# Tuning a nanobody against GhoS

The target is GhoS, the endoribonuclease antitoxin of a type V toxin-antitoxin system from Enterobacterales.

Target sequence: MSDHDLKRYIVTLSYSDESLGDLQSLNSVMVSGGYTTTLHDDEGHSHELGTNSFGIISALEQHEIAEHAAGLADVALHRKAEVKISTLSEFLQAKP

Starting nanobody, numbered sequentially along the chain: QVQLVETGGGLVQPGGSLRLSCTASGFTFRSSIMHWVRQAPGKGLEWLSGISWNSGGTFYADSVKGRFTISRDNAKNTLYLQMNSLQPDDTAVYFCAKVRSVESGYYSLYWGQGTQVTVSS

Predicted structure:
Amino acid sequence: MSDHDLKRYIVTLSYSDESLGDLQSLNSVMVSGGYTTTLHDDEGHSHELGTNSFGIISALEQHEIAEHAAGLADVALHRKAEVKISTLSEFLQAKP
Amino acid sequence: QVQLVETGGGLVQPGGSLRLSCTASGFTFRSSIMHWVRQAPGKGLEWLSGISWNSGGTFYADSVKGRFTISRDNAKNTLYLQMNSLQPDDTAVYFCAKVRSVESGYYSLYWGQGTQVTVSS
């Protein structure tokens, strides 16, 4: 594996009965786990990812990122959560 | 049946070290991301560290970075946490955890029983 295998992943979490406390806890735990709330695109522009979306740059496989994020989310939320993974490009195309 | 058994906790003086072990059974350990979490008395759960299935990626909370080291031995189905420079606020029950699928696309943690770590003079 080489450095050009790094990917910009966006992890988006969906969970029930969302509260302000849940949002704050999720942000804190995800950031402590190495995630960010912004990511730069290939042109160097920074993008805010929005509520419940977090970025990470990694050579790990998508299912490893999903399991990493799922563990962090459970610590923050204490309930099951849906984990969606996309690339930054896919994420930006899906935004309204 | 999934089982996670934590050992290695105990009483230690400030500045001391402990090595925690987590023996796993009932799942394919070598293909699972593993985590360490803790819960201090009267406080919520705190995520500490995670490790990829091949040890190719390790992750640490800022509160333990530089002091704690996560590792695994896939041949022994064992997860480890080396804890150095322990301070009284590290006193907690320490759990190892794995992710499980609870519904299609939905996940939660499965936890062991925990092992008590007490840092006191």

All structures and binding effects described here are computed predictions, not experimental measurements.

## The CDR2 and CDR3 contacts

The first variant combines W53S in the nanobody's CDR2 with Y107L in CDR3, and predicted binding is weaker than for the starting design, its parent. In the parent, Trp53 rests against the target's Glu64 and hydrogen bonds to it. Tyr107 covers the target's Ala70 and Val83 while its backbone pairs with that of Ala81. Both mutations remove an aromatic ring, which may cost packing, but the variant has no reliable bound structure to confirm this.

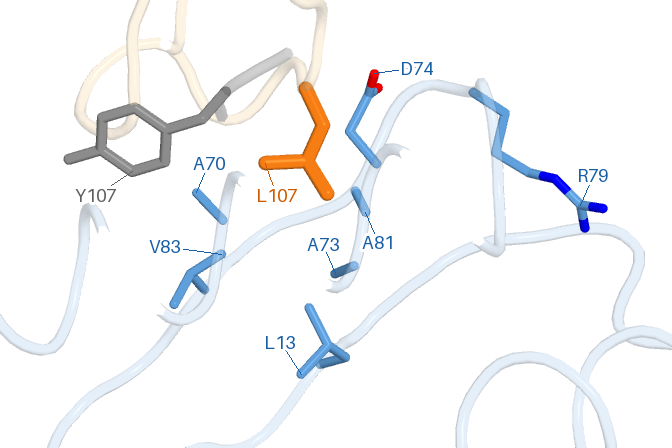
Y107L is shown near the target's Ala70, Ala81 and Val83, with the old side chain in gray, the new one in orange and target residues in blue. These views use one predicted model apiece and draw its polar contacts as dashes; only those that persist from model to model count as bonds in the text.

With S52R in CDR2 and G105L and L109Y in CDR3, predicted binding is much weaker. The parent's Ser52 grazes the target's Leu60 and Glu64, Gly105 pairs backbones with target Val83, and Leu109 lies against target Gly71 and Asp74. Every replacement is larger, so crowding is plausible, although the new contacts cannot be assigned.

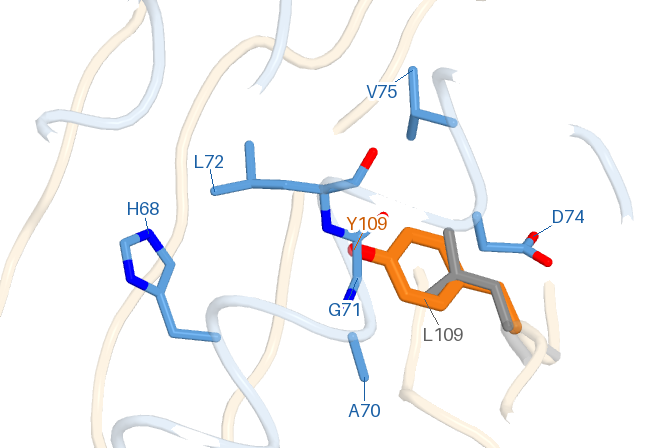
L109Y is shown near target Gly71 and Asp74, with the variant laid onto the parent's pose.

Combining F59I in CDR2 with V99I and Y107P in CDR3 also makes predicted binding far weaker. Phe59 normally meets the target's Leu60 and His68, and Val99 meets its Glu67 and Ala70. Proline lacks a backbone amide hydrogen and could disrupt the pairing of position 107 with target Ala81. That is an inference, since the variant's placement is uncertain and three residues change together.

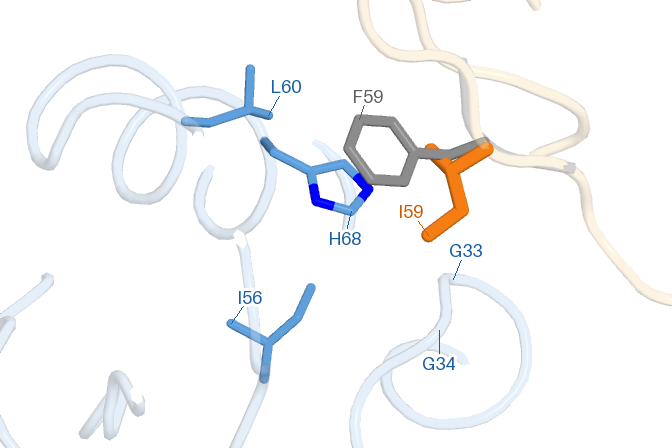
F59I is shown beside target Leu60 and His68, with the variant superimposed on the parent's pose.

W53G and V102D together give stronger predicted binding. Gly53 gives up the tryptophan's hydrogen bond and only brushes target Glu64. In CDR3, Val102 merely leans on target Lys80, whereas Asp102 forms a salt bridge with it. Meanwhile, the nanobody's Glu103 loses its own bridge to that lysine, and Gly105 loses its backbone bond to target Val83. A better placed negative charge, less bulk at 53, or both may outweigh these losses. This variant becomes the parent.

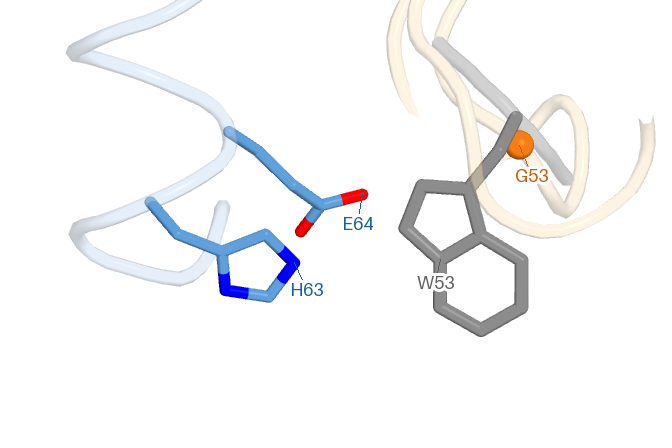
W53G is shown next to target His63 and Glu64.

## The target's strand and the neighboring helix

The next variant carries V99I, D102V and Y106L, all in CDR3, and its predicted binding is much weaker. Valine cannot keep Asp102's salt bridge, and leucine replaces a tyrosine that stretches along target Lys80, Ala81 and Glu82, where a loop runs into a strand. Ile99 adds bulk beside the target's helix. No dependable complex emerges to separate these effects.

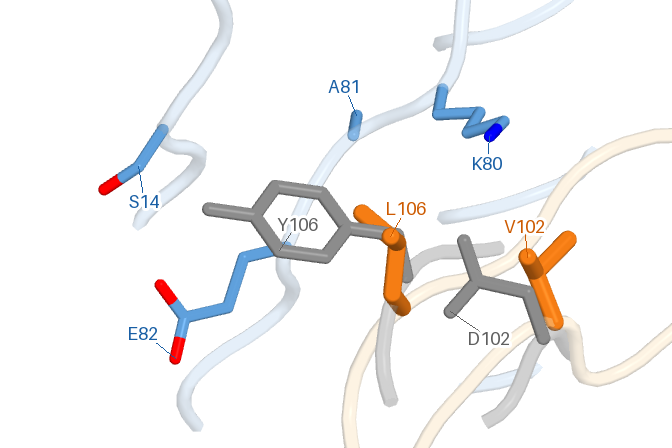
Y106L and D102V are shown with target Lys80, Ala81 and Glu82.

Pairing G57N in CDR2 with Y106I leaves predicted binding far weaker. The parent's Gly57 makes only glancing contact with target Leu60, while Tyr106 lies along the strand. The new contacts are unresolved, but isoleucine branches close to the backbone and may follow that surface less well than tyrosine. Asn57 could also contribute.

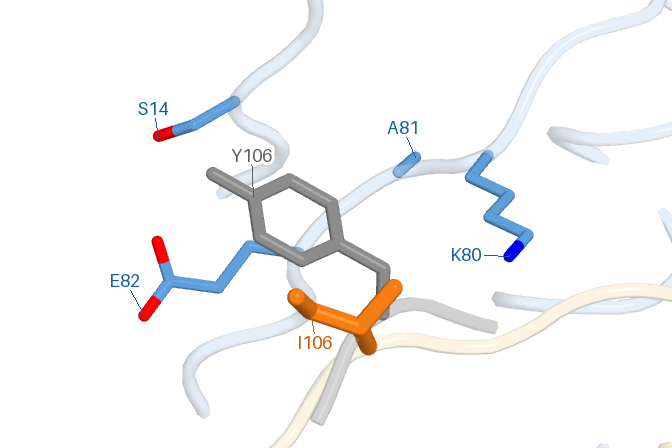
Y106I is shown against target Lys80, Ala81 and Glu82.

For H35M in CDR1 together with F59V, predicted binding is again much weaker. The parent's His35 sits against His68 and Gly71 of the target's helix, and Phe59 touches the same histidine. Flat rings may suit this patch better than flexible methionine or short valine, though the variant cannot be positioned reliably.

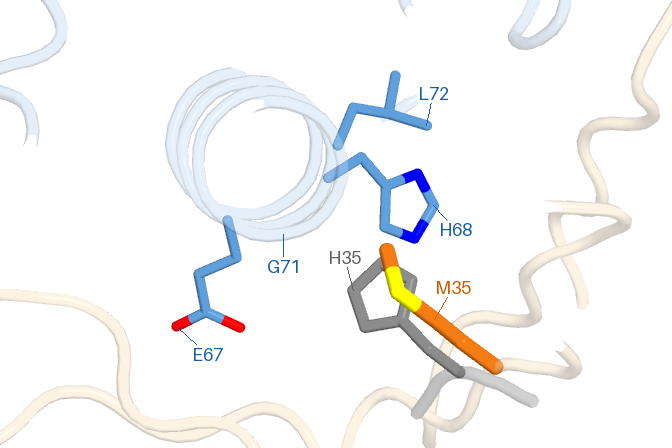
H35M is shown among target Glu67, His68, Gly71 and Leu72.

F59S with G105W yields far weaker predicted binding. Serine offers little of the nonpolar surface that Phe59 presents to target Leu60 and His68. Gly105 has no lasting target contact in this parent, but tryptophan there could restrict the shape of CDR3. Without a settled binding mode, either explanation remains possible.

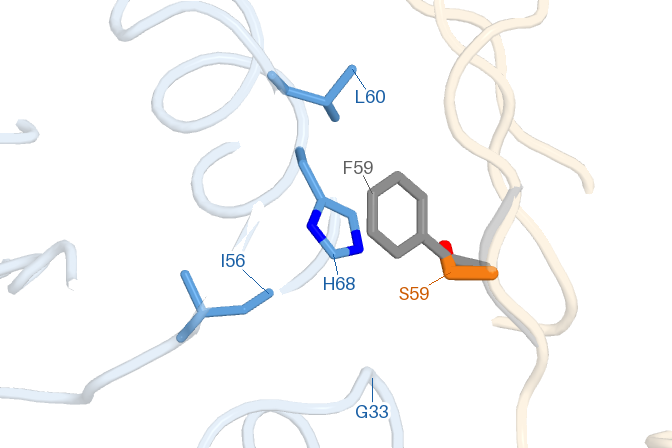
F59S is shown near target Ile56, Leu60 and His68, with the variant laid onto the parent's pose.

Three adjacent mutations, G105N, Y106F and Y107K, make predicted binding much weaker. Phe106 keeps the ring and drops only a hydroxyl, while Asn105 reduces backbone freedom. Lys107 brings a charge to a position that faces the target's nonpolar Ala70 and Val83. That mismatch is a reasonable suspect, but it is not isolated, and the bound arrangement is uncertain.

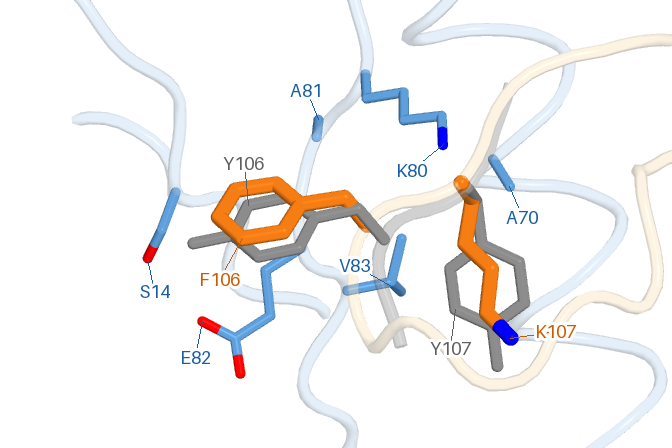
Y107K and Y106F are shown with target Ala70 and the stretch from Lys80 to Val83.

When G53H accompanies Y106I, predicted binding is far weaker. Histidine puts a ring back near target Glu64, and isoleucine again removes the tyrosine from the strand. The model offers no trustworthy contacts for either. Both variants containing Ile106 fare poorly, which casts suspicion on it, although each has a second mutation.

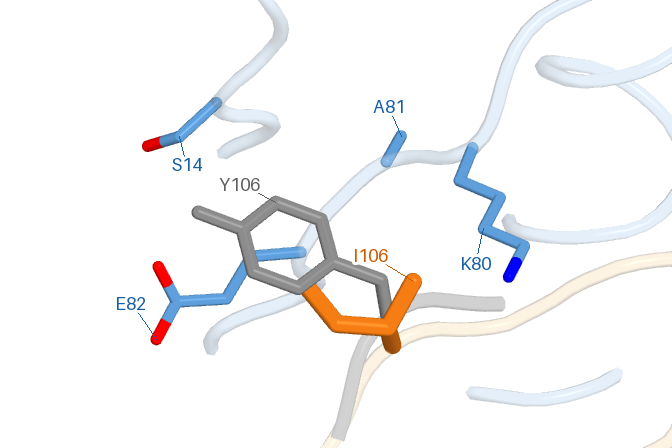
Y106I is shown alongside target Ser14, Lys80, Ala81 and Glu82.

## CDR1 on the helix and CDR3 around the target's Lys80

I33F in CDR1, combined with D102W, makes predicted binding much stronger. Ile33 touches the target's Glu64 and Glu67; Phe33 keeps the backbone hydrogen bond to Glu67 but lies against Glu67 and His68. An aromatic ring beside that histidine plausibly fits the helix better. Trp102 trades the salt bridge for packing against target Lys80. Elsewhere, framework Val37 reaches target Val75, and Gly105 regains its backbone bond to target Val83. The credit cannot be divided between the mutations, and both pass into the new parent.

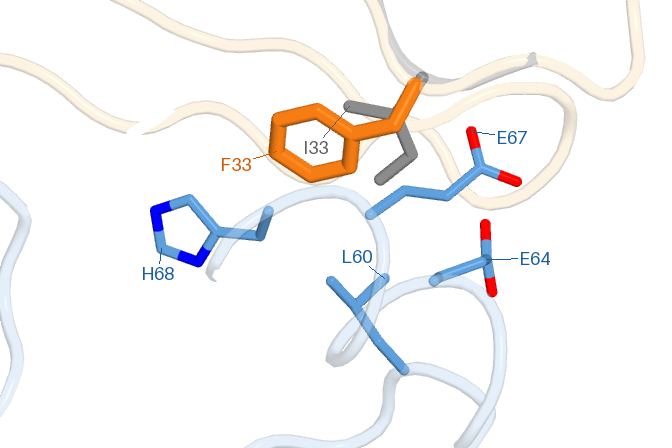
I33F is shown with target Leu60, Glu64, Glu67 and His68.

S104L and S108D in CDR3 leave predicted binding essentially unchanged. Leu104, like the serine before it, only skims target Glu82. Asp108 maintains the contact with target Lys80 but also sits near the negatively charged target Asp74, so attraction and repulsion may offset each other. Neither mutation is kept.

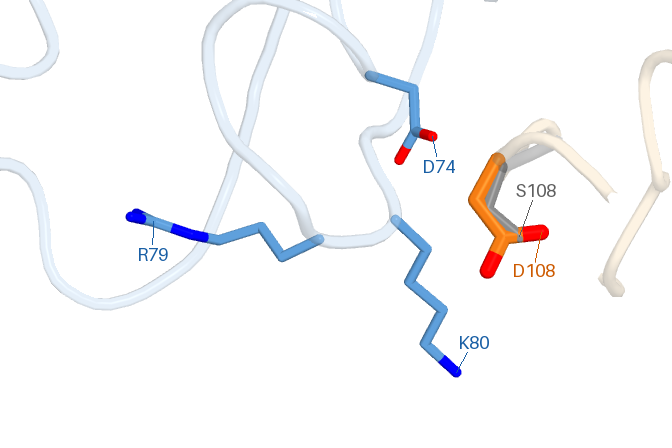
S108D is shown near target Asp74, Arg79 and Lys80.

A variant with F33R, G53Y and G57I has far weaker predicted binding. Arginine might seem a good partner for the target's Glu64 and Glu67, but it removes the phenyl ring beside His68. At the same time, two CDR2 glycines acquire bulky side chains. Lost packing and crowding are both possible, and the predicted complex is too uncertain to distinguish them.

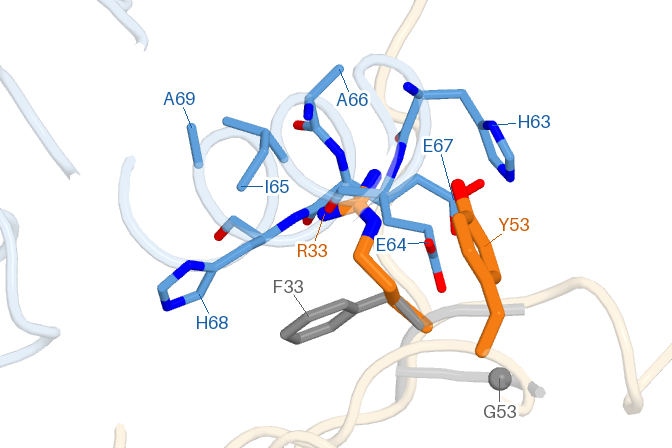
F33R and G53Y are shown along target residues His63 to Ala69, with the variant superimposed on the parent's pose.

Introducing S101R, W102D and Y106E into CDR3 gives stronger predicted binding. Asp102 replaces the tryptophan's packing with a salt bridge to target Lys80. Glu106 bridges to the same lysine while preserving the tyrosine's contacts along target Lys80, Ala81 and Glu82. Position 106 therefore seems not to need a ring: glutamate offers reach and a complementary charge, a combination that leucine and isoleucine lack. Arg101, like Ser101, makes no persistent target contact.

The rest of the interface shifts too. The backbones of Gly53 and Leu109 gain hydrogen bonds to target Glu64 and Asp74, respectively, and Phe59 reaches target Ile56. Val37 and Leu109 lose their packing against target Val75 and Gly71, and Gly105's backbone bond disappears. All three mutations are carried into the new parent.

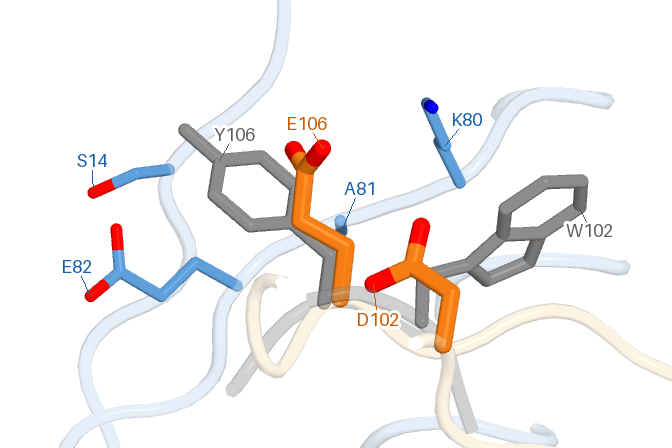
Y106E and W102D are shown around target Lys80, Ala81 and Glu82.

## The rings that face the helix

With S31N and F33N in CDR1 plus Y107D, predicted binding becomes much weaker. The parent's Ser31 only lightly touches target His63, Glu64 and Glu67, so the other mutations seem likelier causes. Asn33 removes the ring beside target His68, and Asp107 brings a charge toward target Ala70 and Val83. The variant's contacts are undetermined, but the result suggests that the acidic chemistry accepted at 106 may not extend to its neighbor.

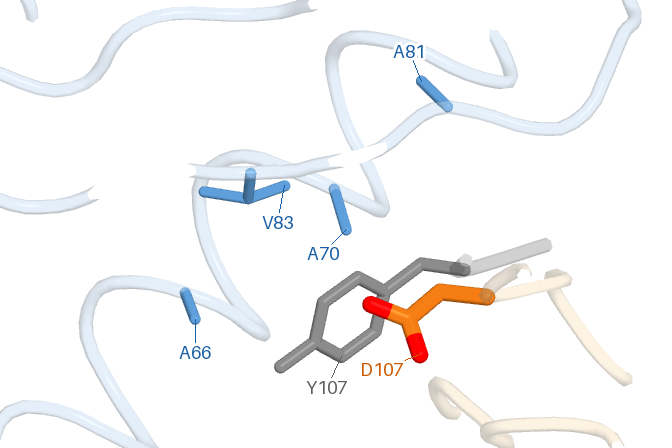
Y107D is shown near target Ala70, Ala81 and Val83, with the variant laid onto the parent's pose.

H35Y, F59L and D102W together produce far weaker predicted binding. Tyr35 retains His35's hydrogen bond to the backbone of target Glu67 and its contact with Gly71, but loses target His68. Leu59 no longer reaches target Ile56, and Trp102 exchanges a salt bridge for packing against target Lys80. The backbone hydrogen bonds from Phe33 and Gly53 also vanish, and Ser52 leaves target Leu60 and bonds to Glu64. New framework contacts, Val37 with target Val75 and Leu45 with target His78, evidently do not compensate. Since Trp102 also appears in an earlier parent, the changes at 35 and 59 are plausible contributors.

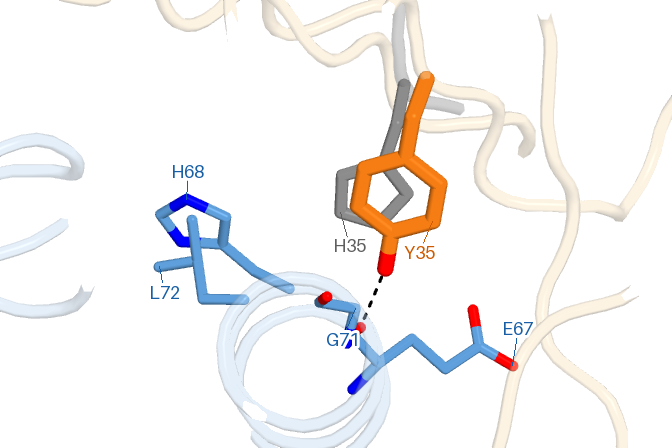
H35Y is shown beside target Glu67, His68, Gly71 and Leu72.

For F33I paired with G53L, predicted binding is much weaker. Both positions keep their backbone hydrogen bonds, but Ile33 touches target Glu64 in place of His68, and Leu53 also settles against that glutamate. Phe59 loses target Ile56, while Leu109 regains target Gly71. The result fits a preference for a ring at 33 and little bulk at 53, without showing which matters more.

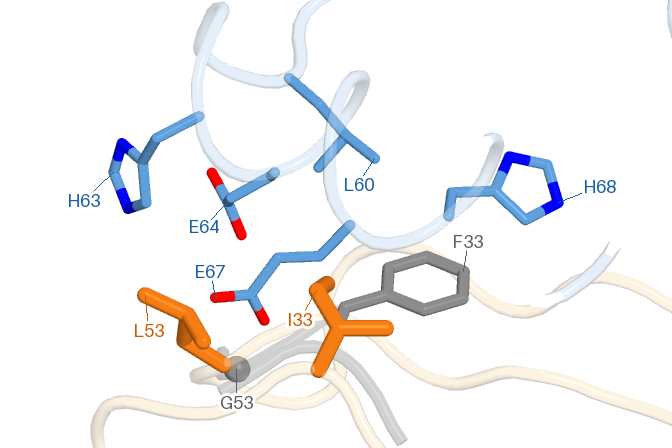
F33I and G53L are shown with target Glu64, Glu67 and His68.

## The whole interface

The best design overall is the parent formed by S101R, W102D and Y106E. It differs from the start by I33F, W53G, S101R, V102D and Y106E. Its predicted binding is much stronger than that of the start, and its interface is modelled with confidence.

Final sequence: QVQLVETGGGLVQPGGSLRLSCTASGFTFRSSFMHWVRQAPGKGLEWLSGISGNSGGTFYADSVKGRFTISRDNAKNTLYLQMNSLQPDDTAVYFCAKVRRDESGEYSLYWGQGTQVTVSS

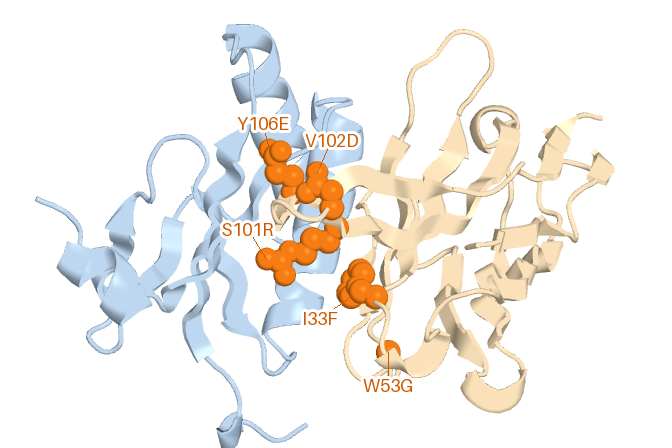
The final complex is shown with the target in pale blue, the nanobody in pale orange and the side chains that differ from the start as orange spheres.

Against GhoS, the predictions favor rings around the helix residue His68, supplied by the nanobody's Phe33, His35 and Phe59. Phe59 also covers target Ile56 and Leu60. Val99 and Leu109 lie along the same helix, and framework Trp47 meets target Gly33, Leu72 and Val75. Small residues are favored at CDR2 positions 52, 53 and 57, where the backbone of Gly53 bonds to target Glu64.

Around the target's Lys80, the predictions favor acidic side chains at 102 and 106, although tryptophan at 102 and tyrosine at 106 are also accommodated. Next door they favor Tyr107, which covers target Ala70 and Val83 and pairs backbones with Ala81.

The changes to avoid are those that accompany weaker predicted binding: replacing Tyr107, His35 or Phe59, removing the ring at 33, adding bulk to the small CDR2 residues or Gly105, and placing a branched aliphatic residue at 106. Because every variant changes several residues, these preferences describe combinations more securely than any single mutation.